Single-residue replacements in a minibinder against a Treponema peptidase M15C domain-containing protein

The target was a peptidase M15C domain-containing protein from Treponema, possibly represented here by a single domain.

Target sequence: MKKFLSLILIFLASKCFSQLSSASSLPQQAFSSHSFCPAEIKAFMRCYPDIDYTTTFDLEQNDWKIDMTADLFFERTKKPKGKKSASLYWAGGRLLPKEELANKENYWVLQYKYENKLRDPKSYTKEEIEQIKQFGSAENRRNAPGTPMFFFDWLYSAQSRVIIEDHIIKTTFLGRPTRIHERVYDKLKIVEKKILEKKNEPEVKAFLSNLKSADAYHWREIVQTSRKSFHAYGIAIDILPKRLNRKAIYWSWEKDKLGEDRWMLVPLEKRWMPPKEVIKIFENEGFIWGGYWAIYDNMHFEYHPELTGQSGQS

Starting binder sequence: MSEEEREEADLAEFISLLEQLLEVYQAGSSAENQDRFRDLNARIYKLMKNSPALSAIFAAFVQEFFQ

Predicted structure:
């Protein structure tokens, strides 16, 4: 310890004296420390392995700054080569630009707990029902923290309709026309292939024969909250059946039918769902299913590899 | 306390903090060491943010011991 301190003092004194003649700007108040980067940041980075990352600890902000560079387009698009870059602070898992760090409390974490287990509404307590009702209320949607969209805006080039539409691929999914973001295209095709490999299993066969549409990319702001939908990024896809057979599929439609106190109480057996095997195939490729949400959306899948690596265990 | 005594105390604290920072860095990135790392950096920043001399020492320290 004393030898180490003495070595530091001798070295720093020598360096400091040679540099004190410079009268310009303040020396660096940040440094790179890739080997010391927190495990949760490394885990996030592994979910998007095509991004080139540089992590720097910013002493002023007392936080990790993440510099990201990626190809502007995937090679499959045959668009001109180029790079795109962004700098975001970890901010406890929010990925915020520097100017939004003071507003951190306005944002949720990106890696919220994805529970991939269905809760039986019969088991809800009165308190839980009130919490679910409040969560779905217009007041809560207006006042609660929002998802920070800065990383997604950059990653998917979703700054405007004009920009993102160069990244949207017109294709098919299970024989239905759709439009999907280029970054998600290969994953969606793997999902399609694995579903079709099970096409002779009774539940999958019934699902495929009842398929009406597979609607993904749609540019719009979120109707109820003035925020962009992940459909506007081309990373969400709605699998709509031809026939519901009087089953529920989407919380907001049930709220309109049953009222504010009843929509969460629809029994699981009266909800249309994709087969468990289809849901699992999507999850294995980095998609989450909206049917696990309290505000359930049983037609909806959304690409979030940062969420599918987390079991629902707590 | 004189300004000179304060500067000497600040320098001594700063050197101790740099030594601890290097020790934490070399011990690895456990959750406990991440908390220590952030605490040490906050204390280091408080001392150096308005001190060109301490900031120069920090820059040389980082260049020598951190990539």
């Amino acid at each position: 310890m004393k030898k180490f301190l003495s070595l530091i003092l001798i070295f720093l004194a020598s360096k400091c004296f040679s540099q004190l003649s410079s009268a310009s700007s303040l020396p660096q108040q940040a440094f790179s420390s890739h080997s010391f980067c927190p495990a949760e940041i490394k885990a996030f980075m592994r979910c998007y392995p095509d991004i080139d990352y540089t992590t720097t600890f910013d002493l002023e902000q007392n936080d990790w700054k993440i510099d990201m560079t990626a190809d502007l387009f995937f090679e499959r698009t045959k668009k001109p080569k180029g790079k795109k870059s962004a700098s975001l602070y970890w901010a406890g898992g929010r990925l915020l630009p520097k100017e939004e760090l003071a507003n951190k409390e306005n944002y949720w974490v990106l890696q919220y707990k994805y529970e991939n287990k269905l809760r039986d509404p019969k088991s809800y307590t009165k308190e839980e029902i009130e919490q679910i009702k409040q969560f779905g209320s217009a007041e809560n949607r207006r006042n609660a923290p929002g998802t920070p969209m800065f990383f997604f805006d950059w990653l998917y080039s979703a700054q405007s309709r004009v920009i993102i539409e160069d990244h949207i691929i017109k294709t098919t999914f299970l024989g239905r026309p759709t439009r999907i973001h280029e970054r998600v295209y290969d994953k969606l095709k793997i999902v399609e292939k694995k579903i079709l490999e099970k096409k002779n299993e009774p539940e999958v066969k019934a699902f495929l024969s009842n398929l009406k549409s597979a609607d993904a990319y749609h540019w719009r702001e979120i109707v109820q909250t003035s925020r962009k939908s992940f459909h506007a990024y081309g990373i969400a896809i709605d699998i709509l059946p031809k026939r519901l057979n009087r089953k529920a599929i989407y919380w907001s439609w049930e709220k309109d039918k049953l009222g504010e106190d009843r929509w969460m109480l629809v029994p699981l057996e009266k909800r249309w769902m994709p087969p468990k095997e289809v849901i699992k195939i999507f999850e294995n490729e980095g998609f989450i299913w909206g049917g696990y949400w309290a505000i359930y959306d049983n037609m909806h899948f959304e690409y979030h590899p940062e969420l599918t690596g987390q079991s629902g265990q707590s | 306390m004189s300004e000179e005594e304060r500067e000497e105390a600040d320098l001594a604290e700063f050197i101790s903090l740099l030594e601890q920072l290097l020790e934490v860095y070399q011990a690895g990135s456990s959750a406990e060491n991440q908390d220590r790392f952030r605490d040490l950096n906050a204390r280091i920043y408080k001392l150096m943010k308005n001190s060109p001399a301490l900031s120069a020492i920090f820059a040389a320290f980082v260049q020598e011991f951190f990539q």

All structures were computed, and every statement about binding rests on a prediction rather than a measurement.

1. When L21M was put into the binder, predicted affinity for the target rose. Leu21, in the first helix, had only grazed target Phe31, and Met21 made no steady target contact. The pose shifted, however. Binder Tyr25 gained a hydrogen bond to target Ser33, Gln34 gained one to target Trp64, and Arg38 came against target Asn62, while binder Phe58 left Phe31. The benefit therefore seemed indirect. This candidate became the running best.

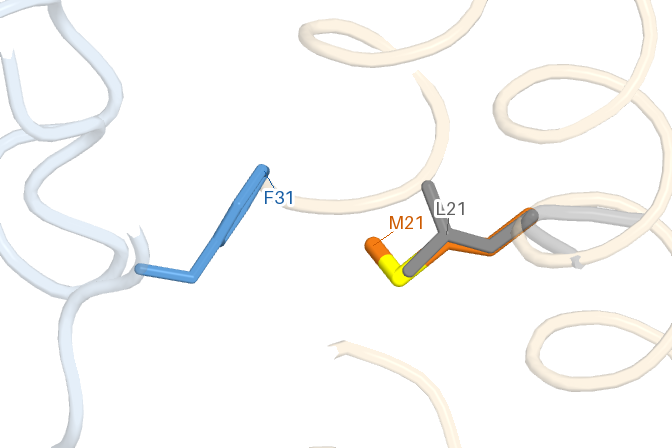
L21M beside target Phe31, with the old side chain in gray, the new one in orange and target residues in blue. These views use one predicted model apiece and draw its polar contacts as dashes; some don't hold up in repeat predictions, and the text doesn't count them.

2. The predicted affinity conferred by G28I trailed that of the running best by a wide margin. Gly28, in the loop after the first helix, had lain at the edge of target Phe36, and with isoleucine no reliable complex was obtained. A branched side chain may have crowded the site or prevented a turn that glycine allowed. Gly28 was kept.

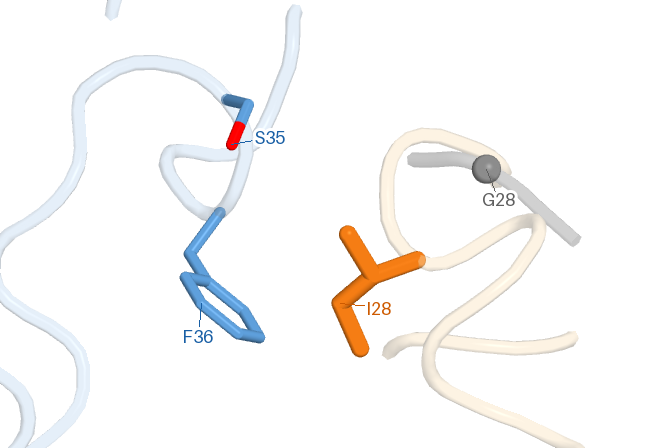
G28I with target Ser35 and Phe36.

3. Relative to the running best, I57S was predicted to bind far worse. Ile57, in the third helix, had rested against Ala13 of a largely hydrophobic target helix. The serine candidate could not be placed with confidence, plausibly because a small polar side chain covered that surface poorly. Ile57 was retained.

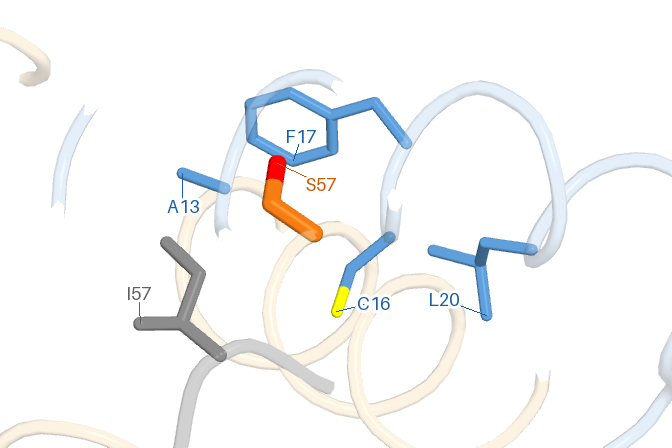
I57S, superimposed on the earlier pose, with target Ala13, Cys16, Phe17 and Leu20.

4. If tested, R38E would be expected to come out far behind the running best. Arg38, in the second helix, had lain against target Phe57 and Asn62, and its backbone had formed a hydrogen bond with Asn62. Glutamate gave no dependable binding arrangement. It shortened the side chain and reversed its charge near target Asp63, and either change could have contributed. The candidate was discarded.

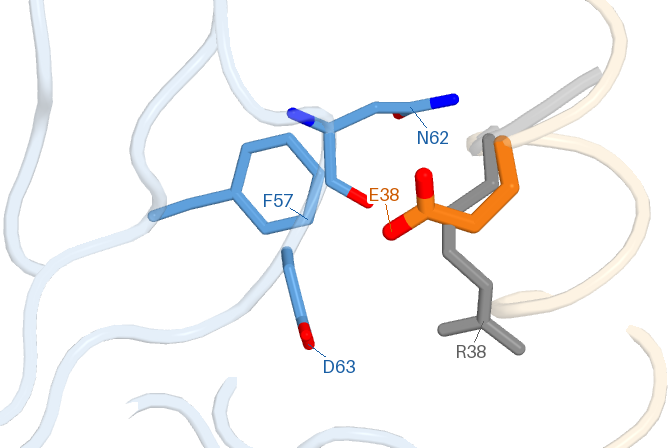
R38E, superimposed on the earlier pose, with target Phe57, Asn62 and Asp63.

5. The binder was altered by R38H, and its modelled grip on the target was thereby greatly loosened. His38 preserved the contacts of arginine and added hydrogen bonding to both the backbone and the side chain of target Asn62. Elsewhere, binder Val24 met target Phe36 and binder Phe58 met target Pro27, but Gln34 lost its bond to target Trp64. These changes did not clearly account for so large a decline. Arg38 stayed.

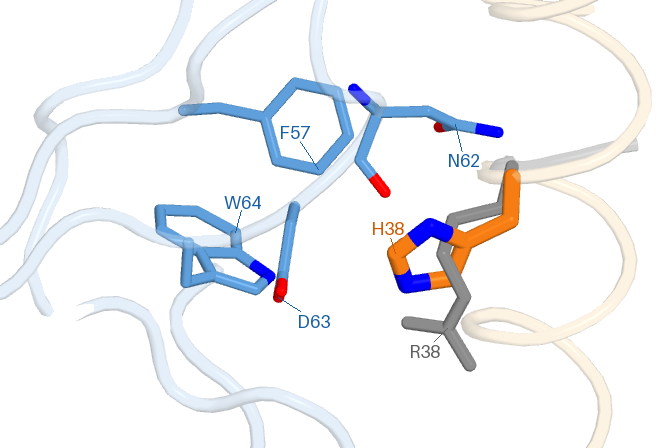
R38H with target Phe57, Asn62, Asp63 and Trp64.

6. With Q34W, computed binding deteriorated versus the running best. Gln34, in the second helix, had packed against target Phe36 and Pro38 and had formed hydrogen bonds with the Phe36 backbone and with Trp64. Tryptophan touched the same residues but made neither bond. Binder Ile57 gained contact with target Cys16, while Tyr25 lost its packing on target Ser33 and Ser29 lost its packing on Phe36. Aromatic bulk apparently did not compensate for the polar contacts of the amide, and Gln34 was kept.

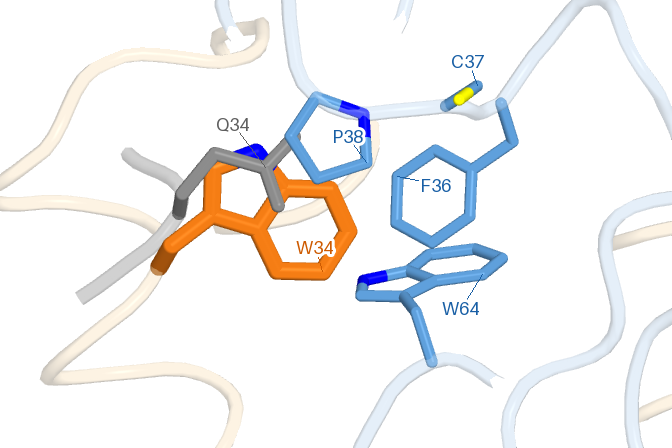
Q34W with target Phe36, Cys37, Pro38 and Trp64.

7. When F37E was introduced, predicted affinity fell sharply. Phe37, in the second helix, had sat among target Phe31, Phe36 and Phe57, and no credible complex emerged with glutamate. Removing the ring from this aromatic cluster was probably costly, as was placing a charge in nonpolar surroundings. The replacement was not carried forward.

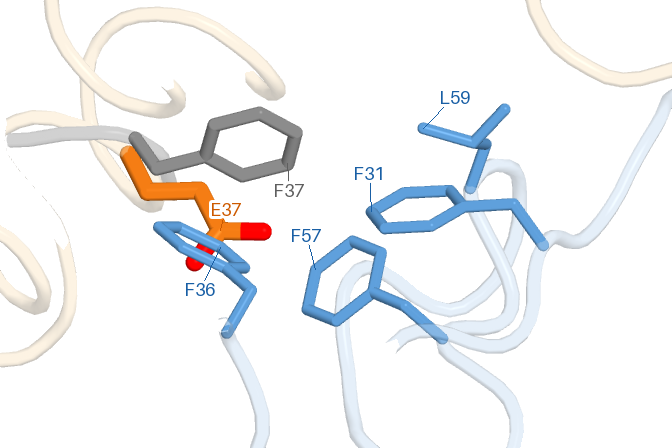
F37E, superimposed on the earlier pose, with target Phe31, Phe36, Phe57 and Leu59.

8. The affinity computed for R38Q lay far below that of the running best. Gln38 kept the contacts of arginine with target Phe57 and Asn62 and added a hydrogen bond to the Asn62 backbone. Binder Phe58 and Val62 also reached target Pro27 and Ala30, respectively. The contacts thus offered no explanation. Because glutamate, histidine and glutamine all fared poorly, the length or positive charge of arginine may have mattered, although no salt bridge was seen. Arg38 again remained.

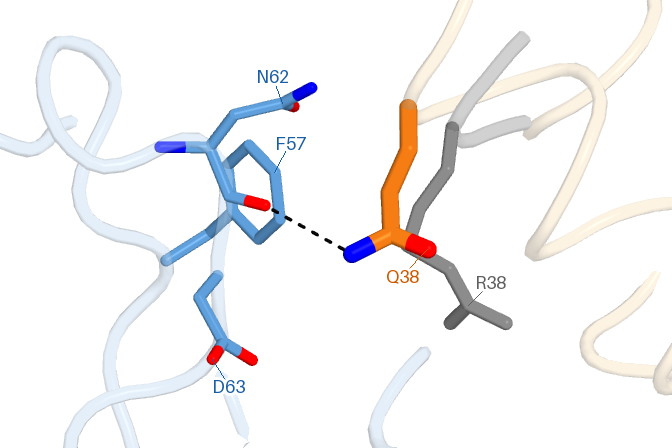
R38Q with target Phe57, Asn62 and Asp63.

9. Compared with the running best, I57A was expected to bind much more weakly. Alanine still touched target Ala13, as isoleucine had, but the pose moved, bringing binder Met21 and Phe58 against target Phe31. Together with the serine result, this suggested that the position needed hydrophobic bulk and that a nonpolar methyl group was not enough. Ile57 was left in place.

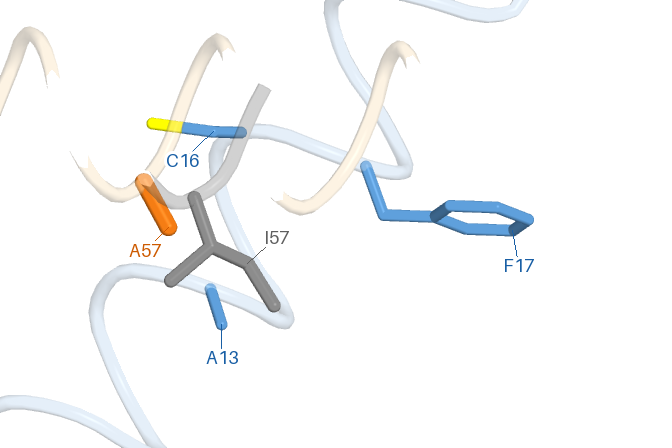
I57A with target Ala13, Cys16 and Phe17.

10. A binder carrying A56R was predicted to finish far behind the running best. Ala56, in the third helix, had lightly touched target Cys16 and Leu20. Arginine brushed these residues and Gln19 without packing firmly on any, and the pose shifted. The long, charged side chain may have been hard to accommodate against the target helix. Ala56 was retained.

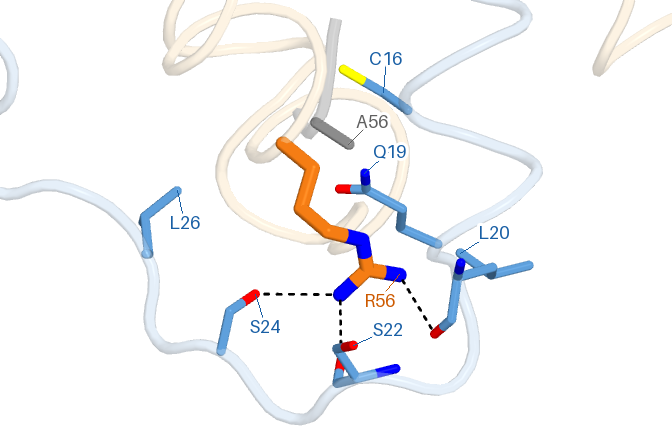
A56R with target Cys16, Gln19, Leu20, Ser22, Ser24 and Leu26.

11. The replacement A59D substantially weakened the binder's predicted hold on the target. Ala59, in the third helix, had made only glancing contact with target Gln29, yet the aspartate candidate had no well-defined position on the target. A carboxylate may have been unwelcome near target Leu26 and Pro27, and aspartate is also less favorable than alanine within a helix. The candidate was set aside.

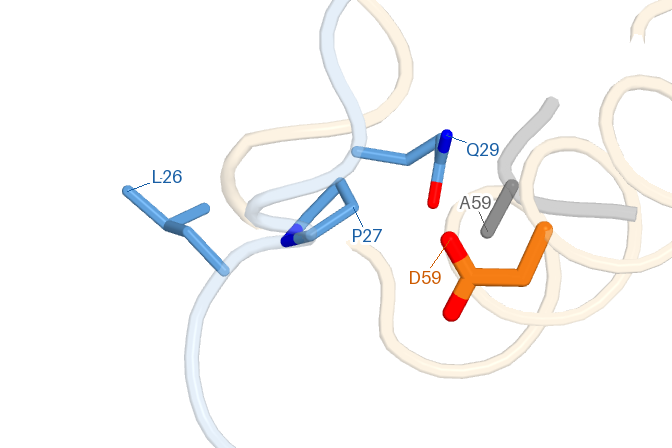
A59D with target Leu26, Pro27 and Gln29.

12. With F66L, computed binding improved over the running best. Phe66, in the binder's C-terminal tail, had packed against target Phe31, and Leu66 did the same. The contacts did not explain the gain, although the smaller hydrophobic side chain may have fitted more comfortably against the ring. This candidate, carrying L21M/F66L, became the running best.

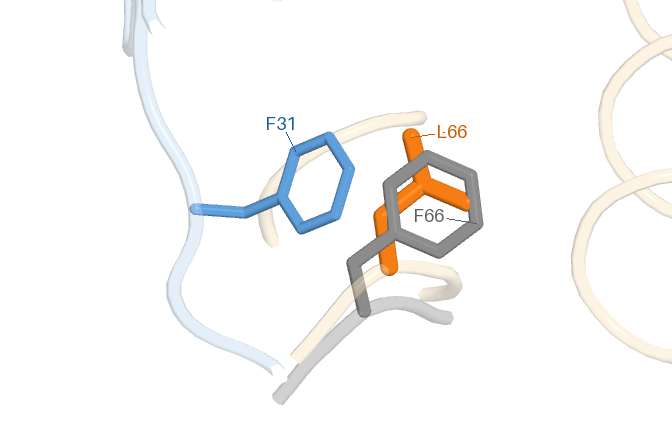
F66L with target Phe31.

13. When F58S was put into the binder, predicted affinity dropped steeply. Phe58, in the third helix, had lain against target Leu59, and the serine candidate yielded no trustworthy complex. Loss of the ring probably removed hydrophobic cover from Leu59 and may also have weakened packing between the binder's own helices. Phe58 was kept.

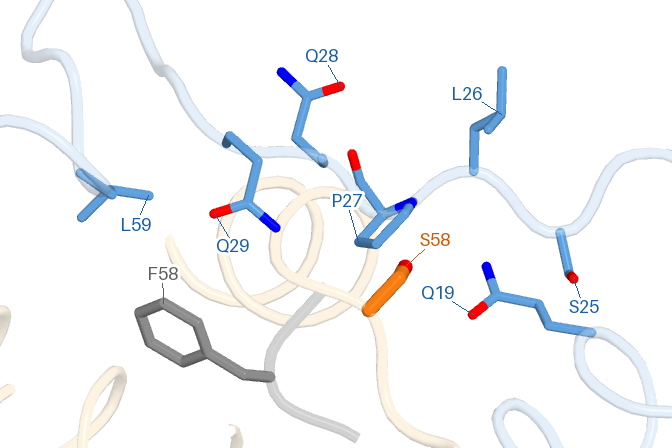
F58S, superimposed on the earlier pose, with target Gln19, Ser25, Leu26, Pro27, Gln28, Gln29 and Leu59.

14. The predicted affinity conferred by F37I fell far short of that of the running best. Phe37 had by then been in contact with target Leu59 as well as Phe31, Phe36 and Phe57. Isoleucine, like glutamate, left the binding arrangement unresolved. Hydrophobicity alone thus seemed insufficient, and the site probably required the size and flat shape of a ring. Phe37 was retained.

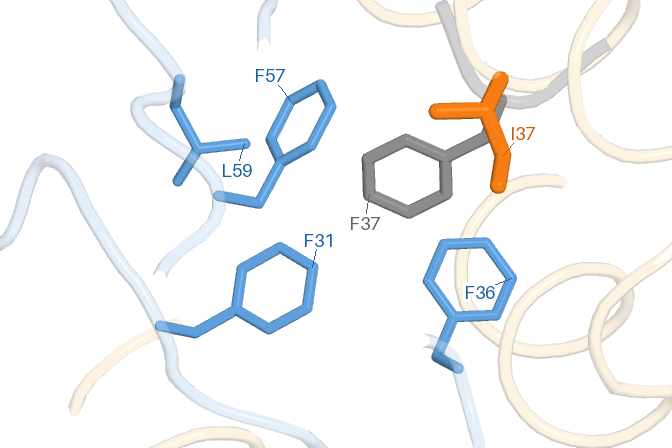
F37I, superimposed on the earlier pose, with target Phe31, Phe36, Phe57 and Leu59.

The best design overall was L21M/F66L. It had a confidently modelled interface and was predicted to bind far better than the starting binder.

Final binder sequence: MSEEEREEADLAEFISLLEQMLEVYQAGSSAENQDRFRDLNARIYKLMKNSPALSAIFAAFVQEFLQ

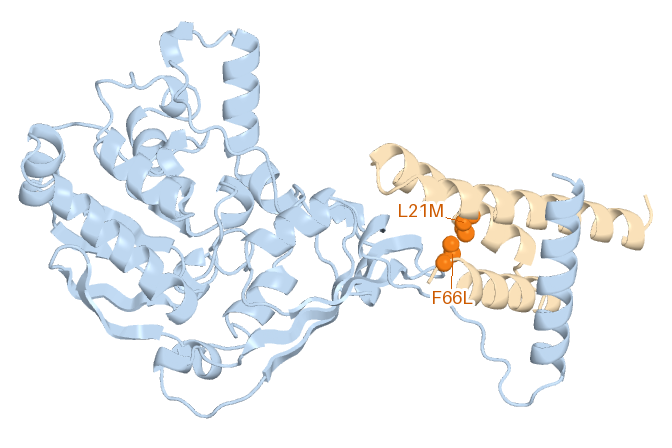
The whole final complex, with the target in pale blue, the binder in pale orange and the side chains that differ from the start as orange spheres.

The predictions favored a binder that covered the target's hydrophobic patch of Phe31, Phe36, Phe57 and Leu59. Binder Phe37 occupied its center, with Phe58 on Leu59 and Leu66 on Phe31. Around it, the preferred residues were glutamine at position 34, hydrogen bonded to the target's Phe36 backbone and Trp64, and arginine at 38, against target Phe57 and Asn62. Methionine was favored over leucine at 21, apparently through its effect on the pose.

Along the third helix, the predictions favored bulky, hydrophobic Ile57, which finally rested on target Leu12 and Cys16, flanked by small Ala56 and Ala59 on target Leu20 and Pro27. Other binder residues also supported the final interface but were never varied. Tyr25 formed hydrogen bonds with target Ser33, Asn41 with Leu59 and Asn62, and Tyr45 with Gln29 and Glu60. Ile15 packed against target Leu5 and Leu9, and Glu64 formed a salt bridge with target Lys15.

The predictions disfavored removing the ring at binder position 37 or 58, shrinking Ile57, putting a branched side chain in place of Gly28, and introducing larger, charged residues at 56 or 59. They also disfavored tryptophan at 34 and every tested alternative to Arg38, even those that added hydrogen bonds.